The target is the quinol monooxygenase YgiN from Microbacteriaceae, or possibly one domain of it. The site is a largely helical surface, rich in acidic residues and bordered by a loop.

Target sequence: MAHAAIVEFRLDPARLDEAESVFDEMLETTRAFEGCERLDWFVDRDDPACWTLYEEWSSWEAEQAYRDYRSSEGAVPALGALLAGPPRLVRLESVRR

Starting antibody Fv: VH: QVQLQESGPGLVKPSETLSLTCTVSGFSVSGRIWHWVRQAPGKGLEWLGVIGSRGKTHYNTPFTSRLTISVDTSKNQFSLKLSSVTAADTAVYYCARSRDFVFIHWGQGTLVTVSS VL: EIVLTQSPDFQSVTPKEKVTITCRASQSVGFGLHWYQQKPDQSPKLLIKHADTLESGIPSRFSGSGSGTDFTLTINSLEAEDAATYYCQQYYGIPVTFGQGTKLEIK

Predicted complex (target, then binder):
């Protein structure tokens, strides 16, 4: 049973190279985080400043633990300055059983 | 027990290309973030550049025209090439791995002297 | 480029004393400031990450504090083996930069 999430980021288009470096560091830790089973990083084909992460977790508890980590000791201080707006987190549930 | 070990010629003539290899043990070079840092004798640490987990490179501004960092997954190595060297490039060169914005593993360092 | 300025450049200290080293960033780095120890002829060793988090295996006499632009490394009871050069580092932005270093010697 997949515990899937999408995170959508709107970035400052003038700082995409900086953002790429920050995401590369941040996502190496995410891929290694307990319960992270898949992490894909996409860029919108029509908007290079809109980035999407597709994530799969072993459980919603593991996914929540990751979010808690990023809100505390795992916060990425550089990230806020790179965003043009708040990220959107979408937790997904399969329609087909 | 990740280990990083620099190797390459210790002496390079001016105007030639400095070429170093970092051999990674106990860990795959793939999907990780690798840096080169140098330290001139008696001086501080100077970051040269990085190759990211997807192969994208970023070089410190003074080196953008002379520096190439690359990865060889078949040998589990990453490399540095610095062209057109001068005496100012004499330094101990370190390879390093970053994780979560910190350098958590460092090689032993190798001295490269640029001299006629 | 984010410039990191350490103070002092050099300090001669007596064992068991408390030592404080500062690092000032030219712009805010949040808590993205890290500390390394380098002994002669050795590679740097990570001491403190993310301003105040002690790396595993590092003695508890080391501590870090600060955020934004002003950071401090503290050695609460200096030991002879702590004679080394200390560097702060940021990777808040590219290029990655280091402070110029603070050399501690034991009297």
């Amino acid at each position: 049973m997949a515990h899937a999430a999408i995170v959508e980021f709107r970035l400052d288009p003038a700082r995409l190279d900086e953002a790429e470096s920050v995401f590369d560091e941040m996502l190496e830790t995410t891929r290694a985080f307990e319960g992270c089973e898949r992490l894909d990083w996409f860029v919108d084909r029509d908007d290079p400043a809109c980035w999407t992460l597709y994530e799969e977790w072993s459980s919603w508890e593991a996914e929540q633990a990751y979010r808690d980590y990023r809100s505390s000791e795992g916060a990425v201080p550089a990230l806020g300055a790179l965003l043009a707006g708040p990220p959107r987190l979408v937790r997904l549930e399969s329609v087909r059983r | 027990q990740v280990q990083l070990q620099e190797s390459g010629p210790g002496l390079v003539k001016p105007s030639e290309t400095l070429s170093l290899t970092c051999t990674v043990s106990g860990f795959s070079v793939s999907g990780r973030i690798w840096h080169w840092v140098r330290q001139a004798p008696g001086k501080g640490l100077e970051w040269l550049g990085v190759i990211g987990s997807r192969g994208k490179t970023h070089y410190n501004t003074p080196f953008t025209s002379r520096l190439t960092i690359s990865v060889d997954t078949s040998k589990n190595q990453f490399s540095l090439k610095l062209s057109s060297v001068t005496a100012a490039d004499t330094a101990v060169y370190y390879c390093a791995r970053s994780r979560d914005f910190v350098f958590i593993h460092w090689g032993q360092g190798t001295l490269v002297t640029v001299s006629s | 480029e984010i410039v990191l300025t350490q103070s002092p450049d050099f300090q001669s200290v007596t064992p068991k004393e408390k030592v404080t080293i500062t690092c000032r960033a030219s712009q805010s780095v949040g808590f993205g400031l890290h500390w390394y120890q380098q002994k002669p002829d050795q590679s740097p060793k990570l001491l403190i990450k993310h301003a105040d988090t002690l790396e595993s295996g590092i003695p508890s006499r080391f501590s870090g504090s600060g955020s934004g632009t002003d950071f401090t490394l503290t050695i609460n009871s200096l030991e002879a083996e702590d004679a080394a050069t200390y560097y702060c580092q940021q990777y808040y932005g590219i290029p990655v930069t280091f402070g110029q270093g603070t050399k501690l010697e034991i009297k």

All structures and binding effects here are computed predictions that only experiments could confirm. Antibody residues are marked HC (heavy chain) or LC (light chain) and numbered sequentially along each chain; unmarked residues belong to the target. Each step mutates the parent, the best design so far, which is replaced only when a variant improves on it.

## Step 1: HC I33K + LC F31S

Problem: Is the HC I33K + LC F31S variant an improvement over the starting design?

Solution: Yes, a predicted improvement, and it becomes the parent. In CDR-H1, HC I33 rests against D24 and E25. Lysine keeps that packing, adding a salt bridge to E25 and hydrogen bonds to S21. In CDR-L1, serine gives up most of the contact LC F31 makes with A75 and P77. E25 also gains a backbone hydrogen bond with HC R99 and loses touch with LC Y91. A positive charge beside two acids plausibly explains the gain, though neither mutation is tested alone.

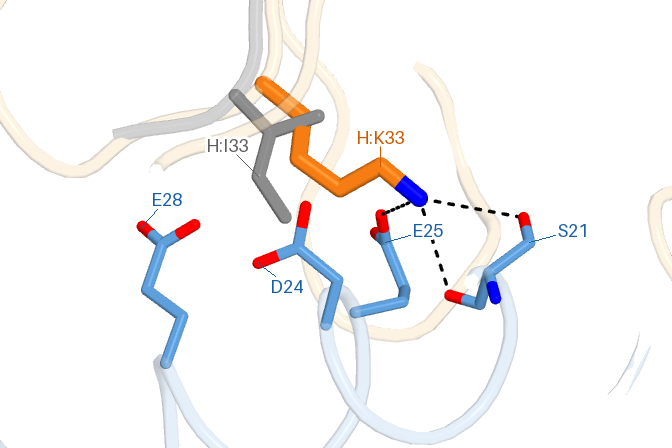
HC I33K near S21, D24, E25 and E28, with the old side chain gray, the new one orange and target residues blue. In every panel, a dashed line is a polar contact in that particular model; the text follows the consensus of the predictions, so the two can differ.

## Step 2: LC I94N

Problem: Will LC I94N let the antibody engage the target more strongly?

Solution: No, it is predicted to bind about as strongly, so the parent stays. In CDR-L3, LC I94 only grazes S21, whereas asparagine hydrogen-bonds to it. HC F101 also reaches M26, but these extra contacts bring no clear benefit.

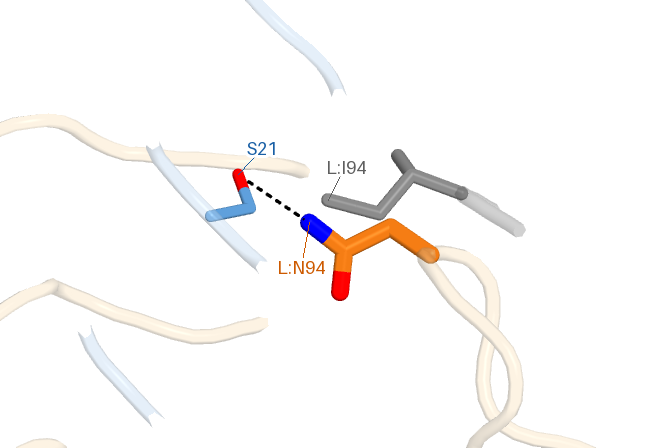
LC I94N beside S21.

## Step 3: HC K33H + HC S98Y

Problem: How would you characterise the binding outcome of HC K33H + HC S98Y?

Solution: Predicted binding is severely impaired. In the parent, HC K33 forms a salt bridge with E25, and HC S98 in CDR-H3 hydrogen-bonds to the same acid. The variant cannot be placed reliably on the target. Lost charge, crowding by tyrosine or both could be responsible.

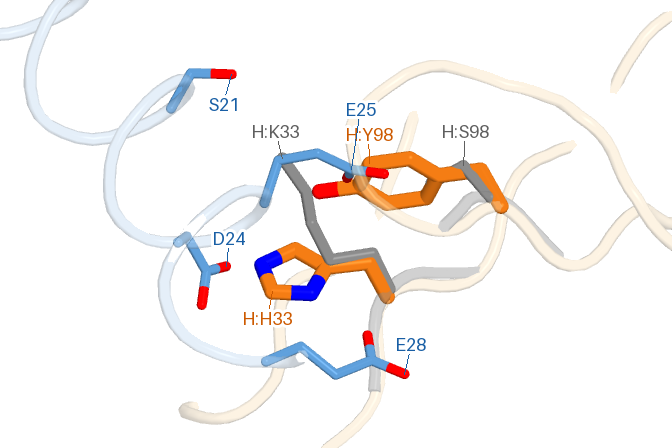
HC K33H + HC S98Y laid onto the parent's pose, near S21, D24, E25 and E28.

## Step 4: HC R97K + HC R99H

Problem: Relative to the parent, is HC R97K + HC R99H a tighter or a looser binder?

Solution: Tighter, by prediction, and both CDR-H3 mutations carry forward. Lysine at HC 97 preserves the salt bridge to E28, while histidine at HC 99 trades a backbone hydrogen bond with E25 for packing against T29. HC K33 now pairs with D24, and HC D100 gains a backbone hydrogen bond to T29 and contact with Y69. The loop seems to sit more snugly, but the credit belongs to the pair.

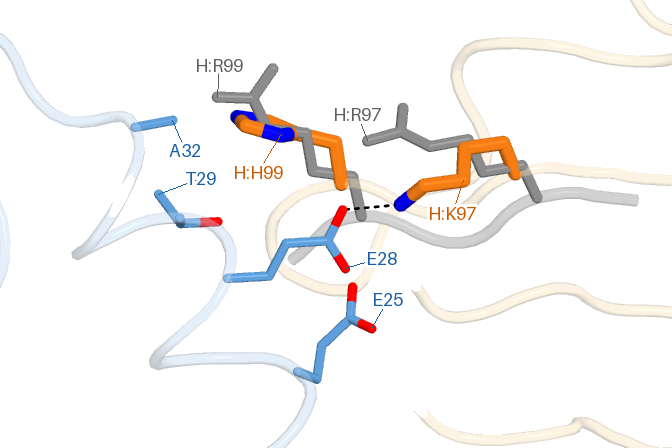
HC R97K + HC R99H near E25, E28, T29 and A32.

## Step 5: HC K33H

Problem: Is HC K33H alone an improvement over the parent?

Solution: No, predicted binding slips backward. Histidine hydrogen-bonds to E25 and E28, and HC R32 gains a salt bridge with E28. However, the lysine's bridge to D24 disappears, as do HC D100's backbone bond to T29 and LC Y91's packing against E25. A mostly neutral ring probably suits this acidic patch less well than lysine.

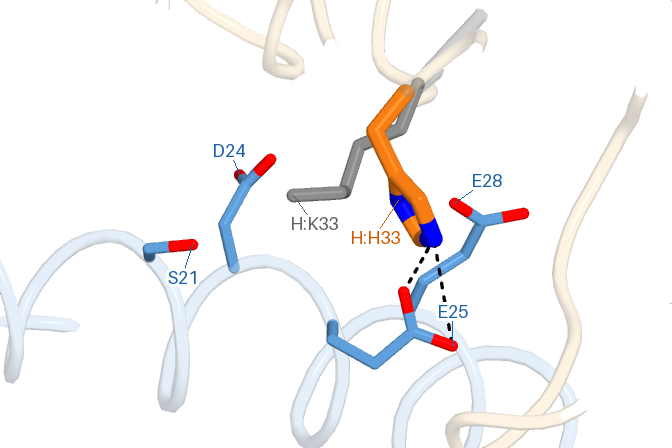
HC K33H near S21, D24, E25 and E28.

## Step 6: HC D100L + LC I94L

Problem: Will HC D100L + LC I94L make the antibody hold the target more strongly?

Solution: No, far less strongly in the prediction. HC D100 in CDR-H3 forms a salt bridge with R70 and hydrogen bonds with E25, T29 and Y69. The variant binds in a different pose, with HC L100 at E20 and W51, while LC 94 loses its faint contact with S21. Losing the aspartate's polar network is the likelier cause, though both mutations may contribute.

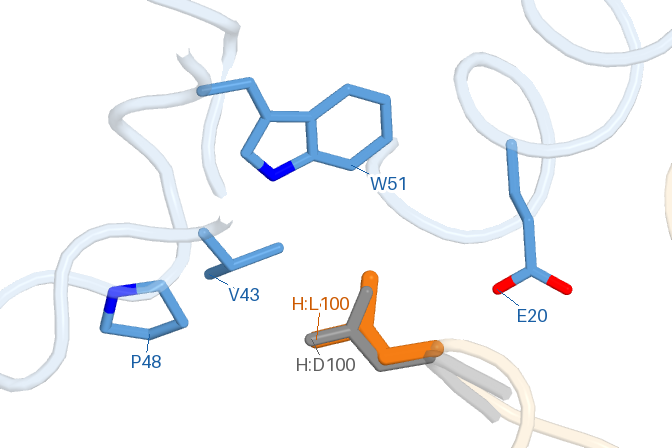
HC D100L near E20, V43, P48 and W51, with the parent laid onto the new pose.

## Step 7: HC D100F

Problem: What is the binding outcome of HC D100F?

Solution: Computed binding is greatly impaired, and no dependable pose emerges. Phenylalanine is bulky and cannot replace the salt bridge to R70, which suggests that this spot needs a small, charged side chain.

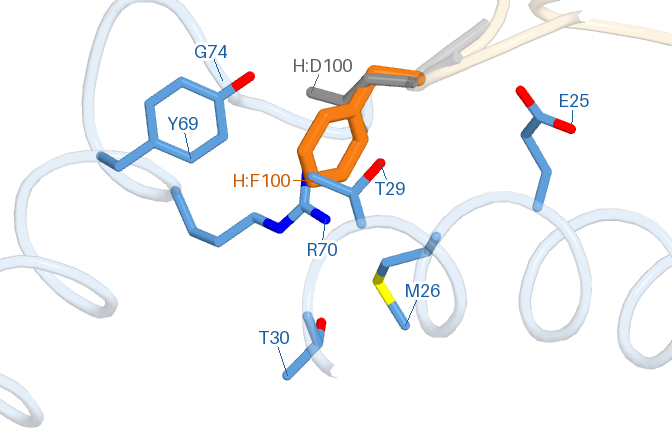
HC D100F laid onto the parent's pose, near E25, T29, Y69 and R70.

## Step 8: HC R54G

Problem: Does HC R54G give a tighter or a looser binder than the parent?

Solution: A much looser one is predicted. In CDR-H2, HC R54 pairs with E20 and lies against W41. Glycine makes no lasting contact, and the pose shifts. Arginine's charge and reach probably both matter, and glycine may also make the loop more flexible.

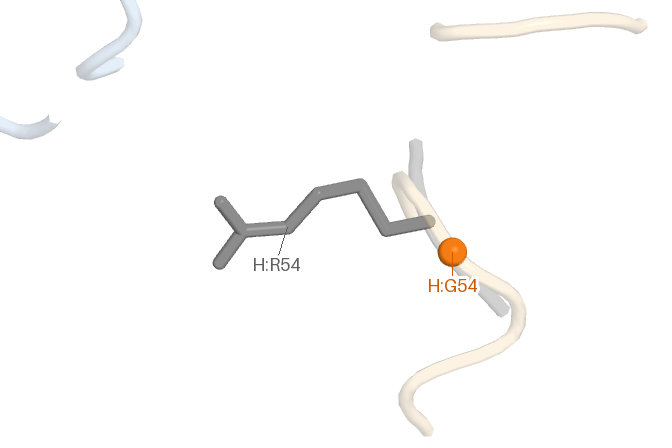
HC R54G, with the parent laid onto the new pose and no target residue close enough to draw.

## Step 9: HC K33A + LC Y92W

Problem: Does HC K33A + LC Y92W improve on the parent?

Solution: No, it is a large predicted setback. Tryptophan in CDR-L3 keeps the tyrosine's contacts with P77 and A78 and adds A81. Alanine, however, scarcely reaches D24 and E25 and forms no salt bridge, while CDR-H3 loses some contact with T29 and Y69. The missing lysine may outweigh the added packing, but the two effects are not separated.

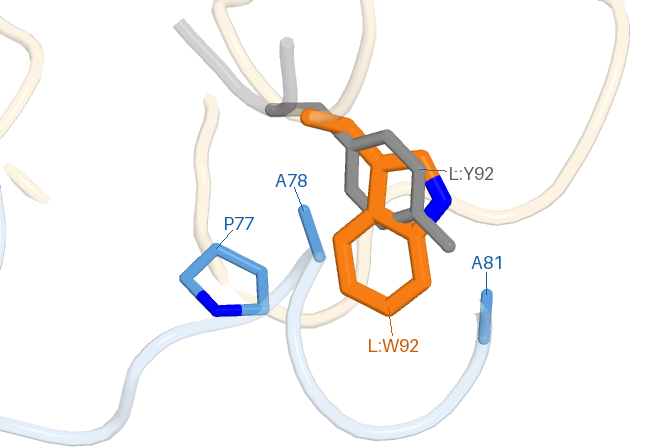
LC Y92W beside P77, A78 and A81.

## Step 10: HC G52R

Problem: Will HC G52R let the antibody engage the target more strongly?

Solution: No, it is expected to bind far less strongly. HC G52 in CDR-H2 just brushes D24, and the variant has no convincing pose. Although arginine complements the nearby acids in charge, there is probably no room for it.

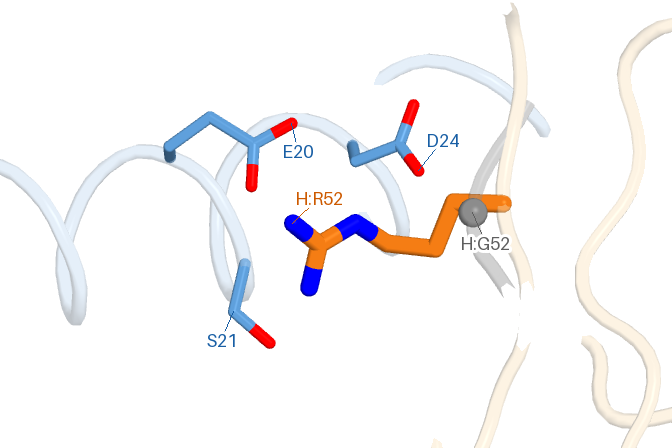
HC G52R laid onto the parent's pose, near E20, S21 and D24.

## Step 11: HC R32K + HC D100L

Problem: How does binding fare with HC R32K + HC D100L?

Solution: Modelled binding is impaired. The pose changes: HC 32 in CDR-H1 moves from E28 to D17, and HC 100 leaves T29, Y69 and R70 for E20, P48 and W51. Leucine finds hydrophobic neighbours there, but they apparently do not make up for the original contacts.

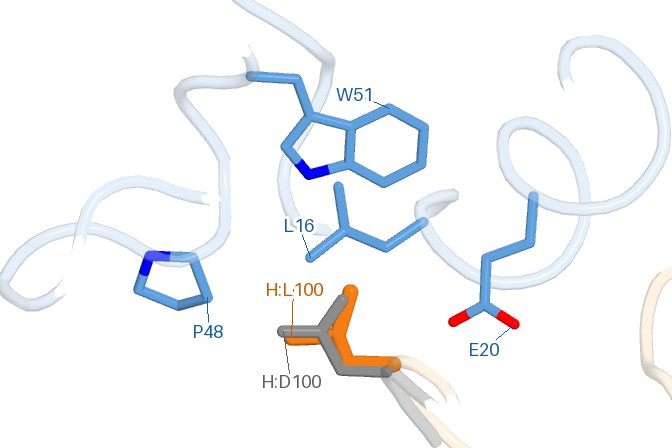
HC D100L near L16, E20, P48 and W51, with the parent laid onto the new pose.

## Step 12: HC F101S + LC Y91A

Problem: Compared with the parent, is HC F101S + LC Y91A tighter or looser?

Solution: Far looser, by prediction. HC F101 in CDR-H3 nestles among V22, E25, M26 and V76, and LC Y91 in CDR-L3 leans on E25. Without both rings, no reliable pose is found, probably because too much packing is lost.

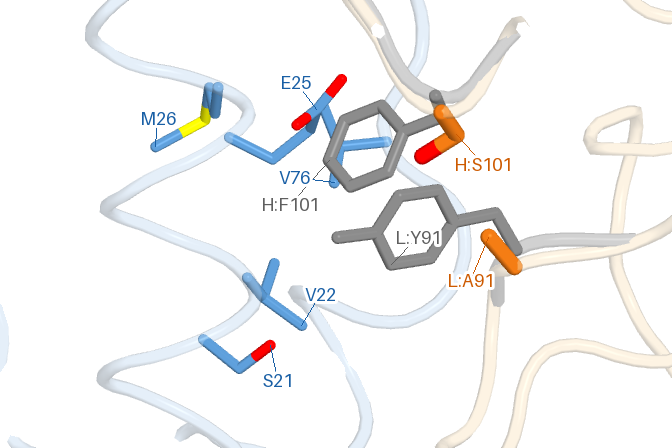
HC F101S + LC Y91A laid onto the parent's pose, near V22, E25, M26 and V76.

## Step 13: HC D100I

Problem: Is HC D100I an improvement over the parent?

Solution: No, predicted binding falls sharply, and the pose is uncertain. Isoleucine's side chain can neither pair with R70 nor hydrogen-bond to T29 and Y69. As with phenylalanine and leucine, a hydrophobic group seems a poor match for these partners.

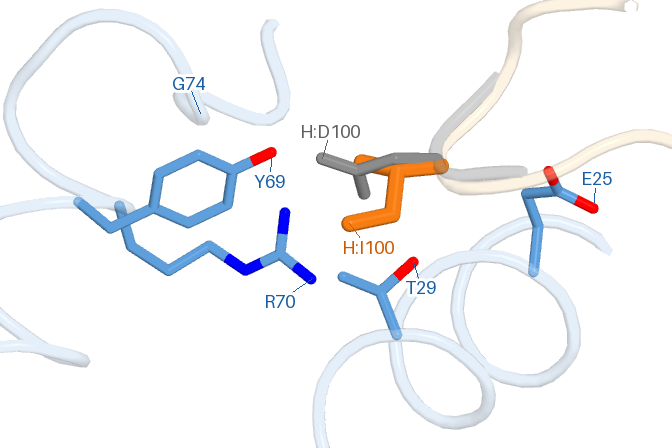
HC D100I laid onto the parent's pose, near E25, T29, Y69 and R70.

## Step 14: HC G52Y + HC F101G

Problem: Will HC G52Y + HC F101G strengthen the antibody's hold?

Solution: No, the computed hold is far weaker, with no trustworthy pose. Tyrosine adds bulk beside D24, while glycine removes the ring that meets V22, M26 and V76. Crowding, an empty pocket or both could explain the loss.

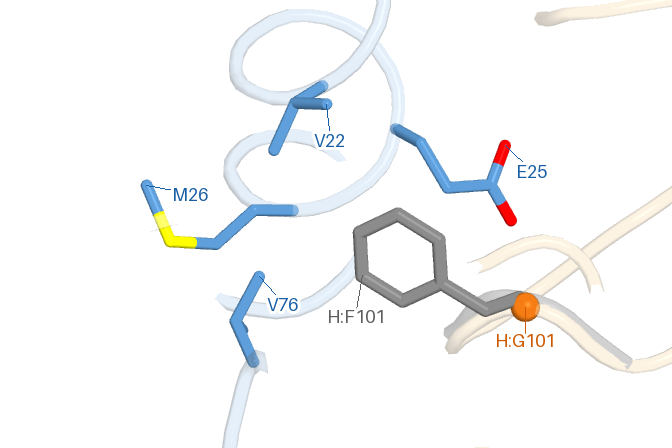
HC F101G laid onto the parent's pose, near V22, E25, M26 and V76.

## Step 15: LC I94N

Problem: How would you characterise the outcome of LC I94N on the current parent?

Solution: Predicted binding improves, and the mutation is kept. Asparagine again turns a glancing contact with S21 into a hydrogen bond, although HC K33 loses its bridge to D24. The same mutation is neutral in step 2, so its value seems to depend on HC R97K + HC R99H. The contacts do not show why.

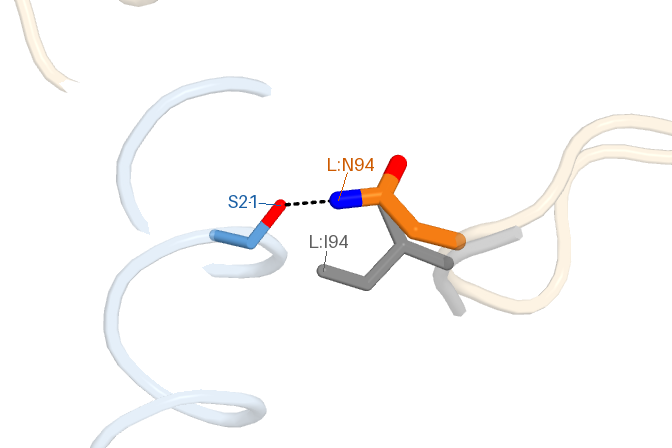
LC I94N beside S21.

## What the predictions favor

The best design overall is the step 15 variant, HC I33K + HC R97K + HC R99H + LC F31S + LC I94N. It is predicted to bind far better than the start, with a confidently modelled interface.

Final sequence: VH: QVQLQESGPGLVKPSETLSLTCTVSGFSVSGRKWHWVRQAPGKGLEWLGVIGSRGKTHYNTPFTSRLTISVDTSKNQFSLKLSSVTAADTAVYYCAKSHDFVFIHWGQGTLVTVSS VL: EIVLTQSPDFQSVTPKEKVTITCRASQSVGSGLHWYQQKPDQSPKLLIKHADTLESGIPSRFSGSGSGTDFTLTINSLEAEDAATYYCQQYYGNPVTFGQGTKLEIK

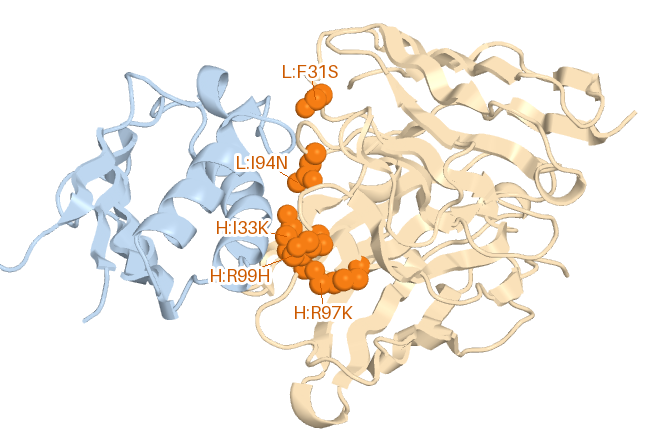
The final complex, with the target pale blue, the antibody pale orange and side chains that differ from the start as orange spheres.

The predictions favor positive side chains facing the target's acids: lysine at HC 33 for E25, arginine at HC 54 for D24 or E20 (with packing against W41), and lysines at HC 56 and HC 97 for D17 and E28. They also favor aspartate at HC 100 for T29, Y69 and R70. Aromatic rings at HC 99, HC 101, LC 91 and LC 92 supply packing, while small polar residues at HC 53, HC 98 and LC 94 hydrogen-bond to D24, E25 and S21. Single mutations support the choices at HC 33, HC 52, HC 54, HC 100 and LC 94; the rest rely on contacts or paired changes.

The predictions argue against hydrophobic residues at HC 100, bulk in place of HC G52, removing the charge at HC 33 or HC 54, and stripping the rings from HC 101 and LC 91 together.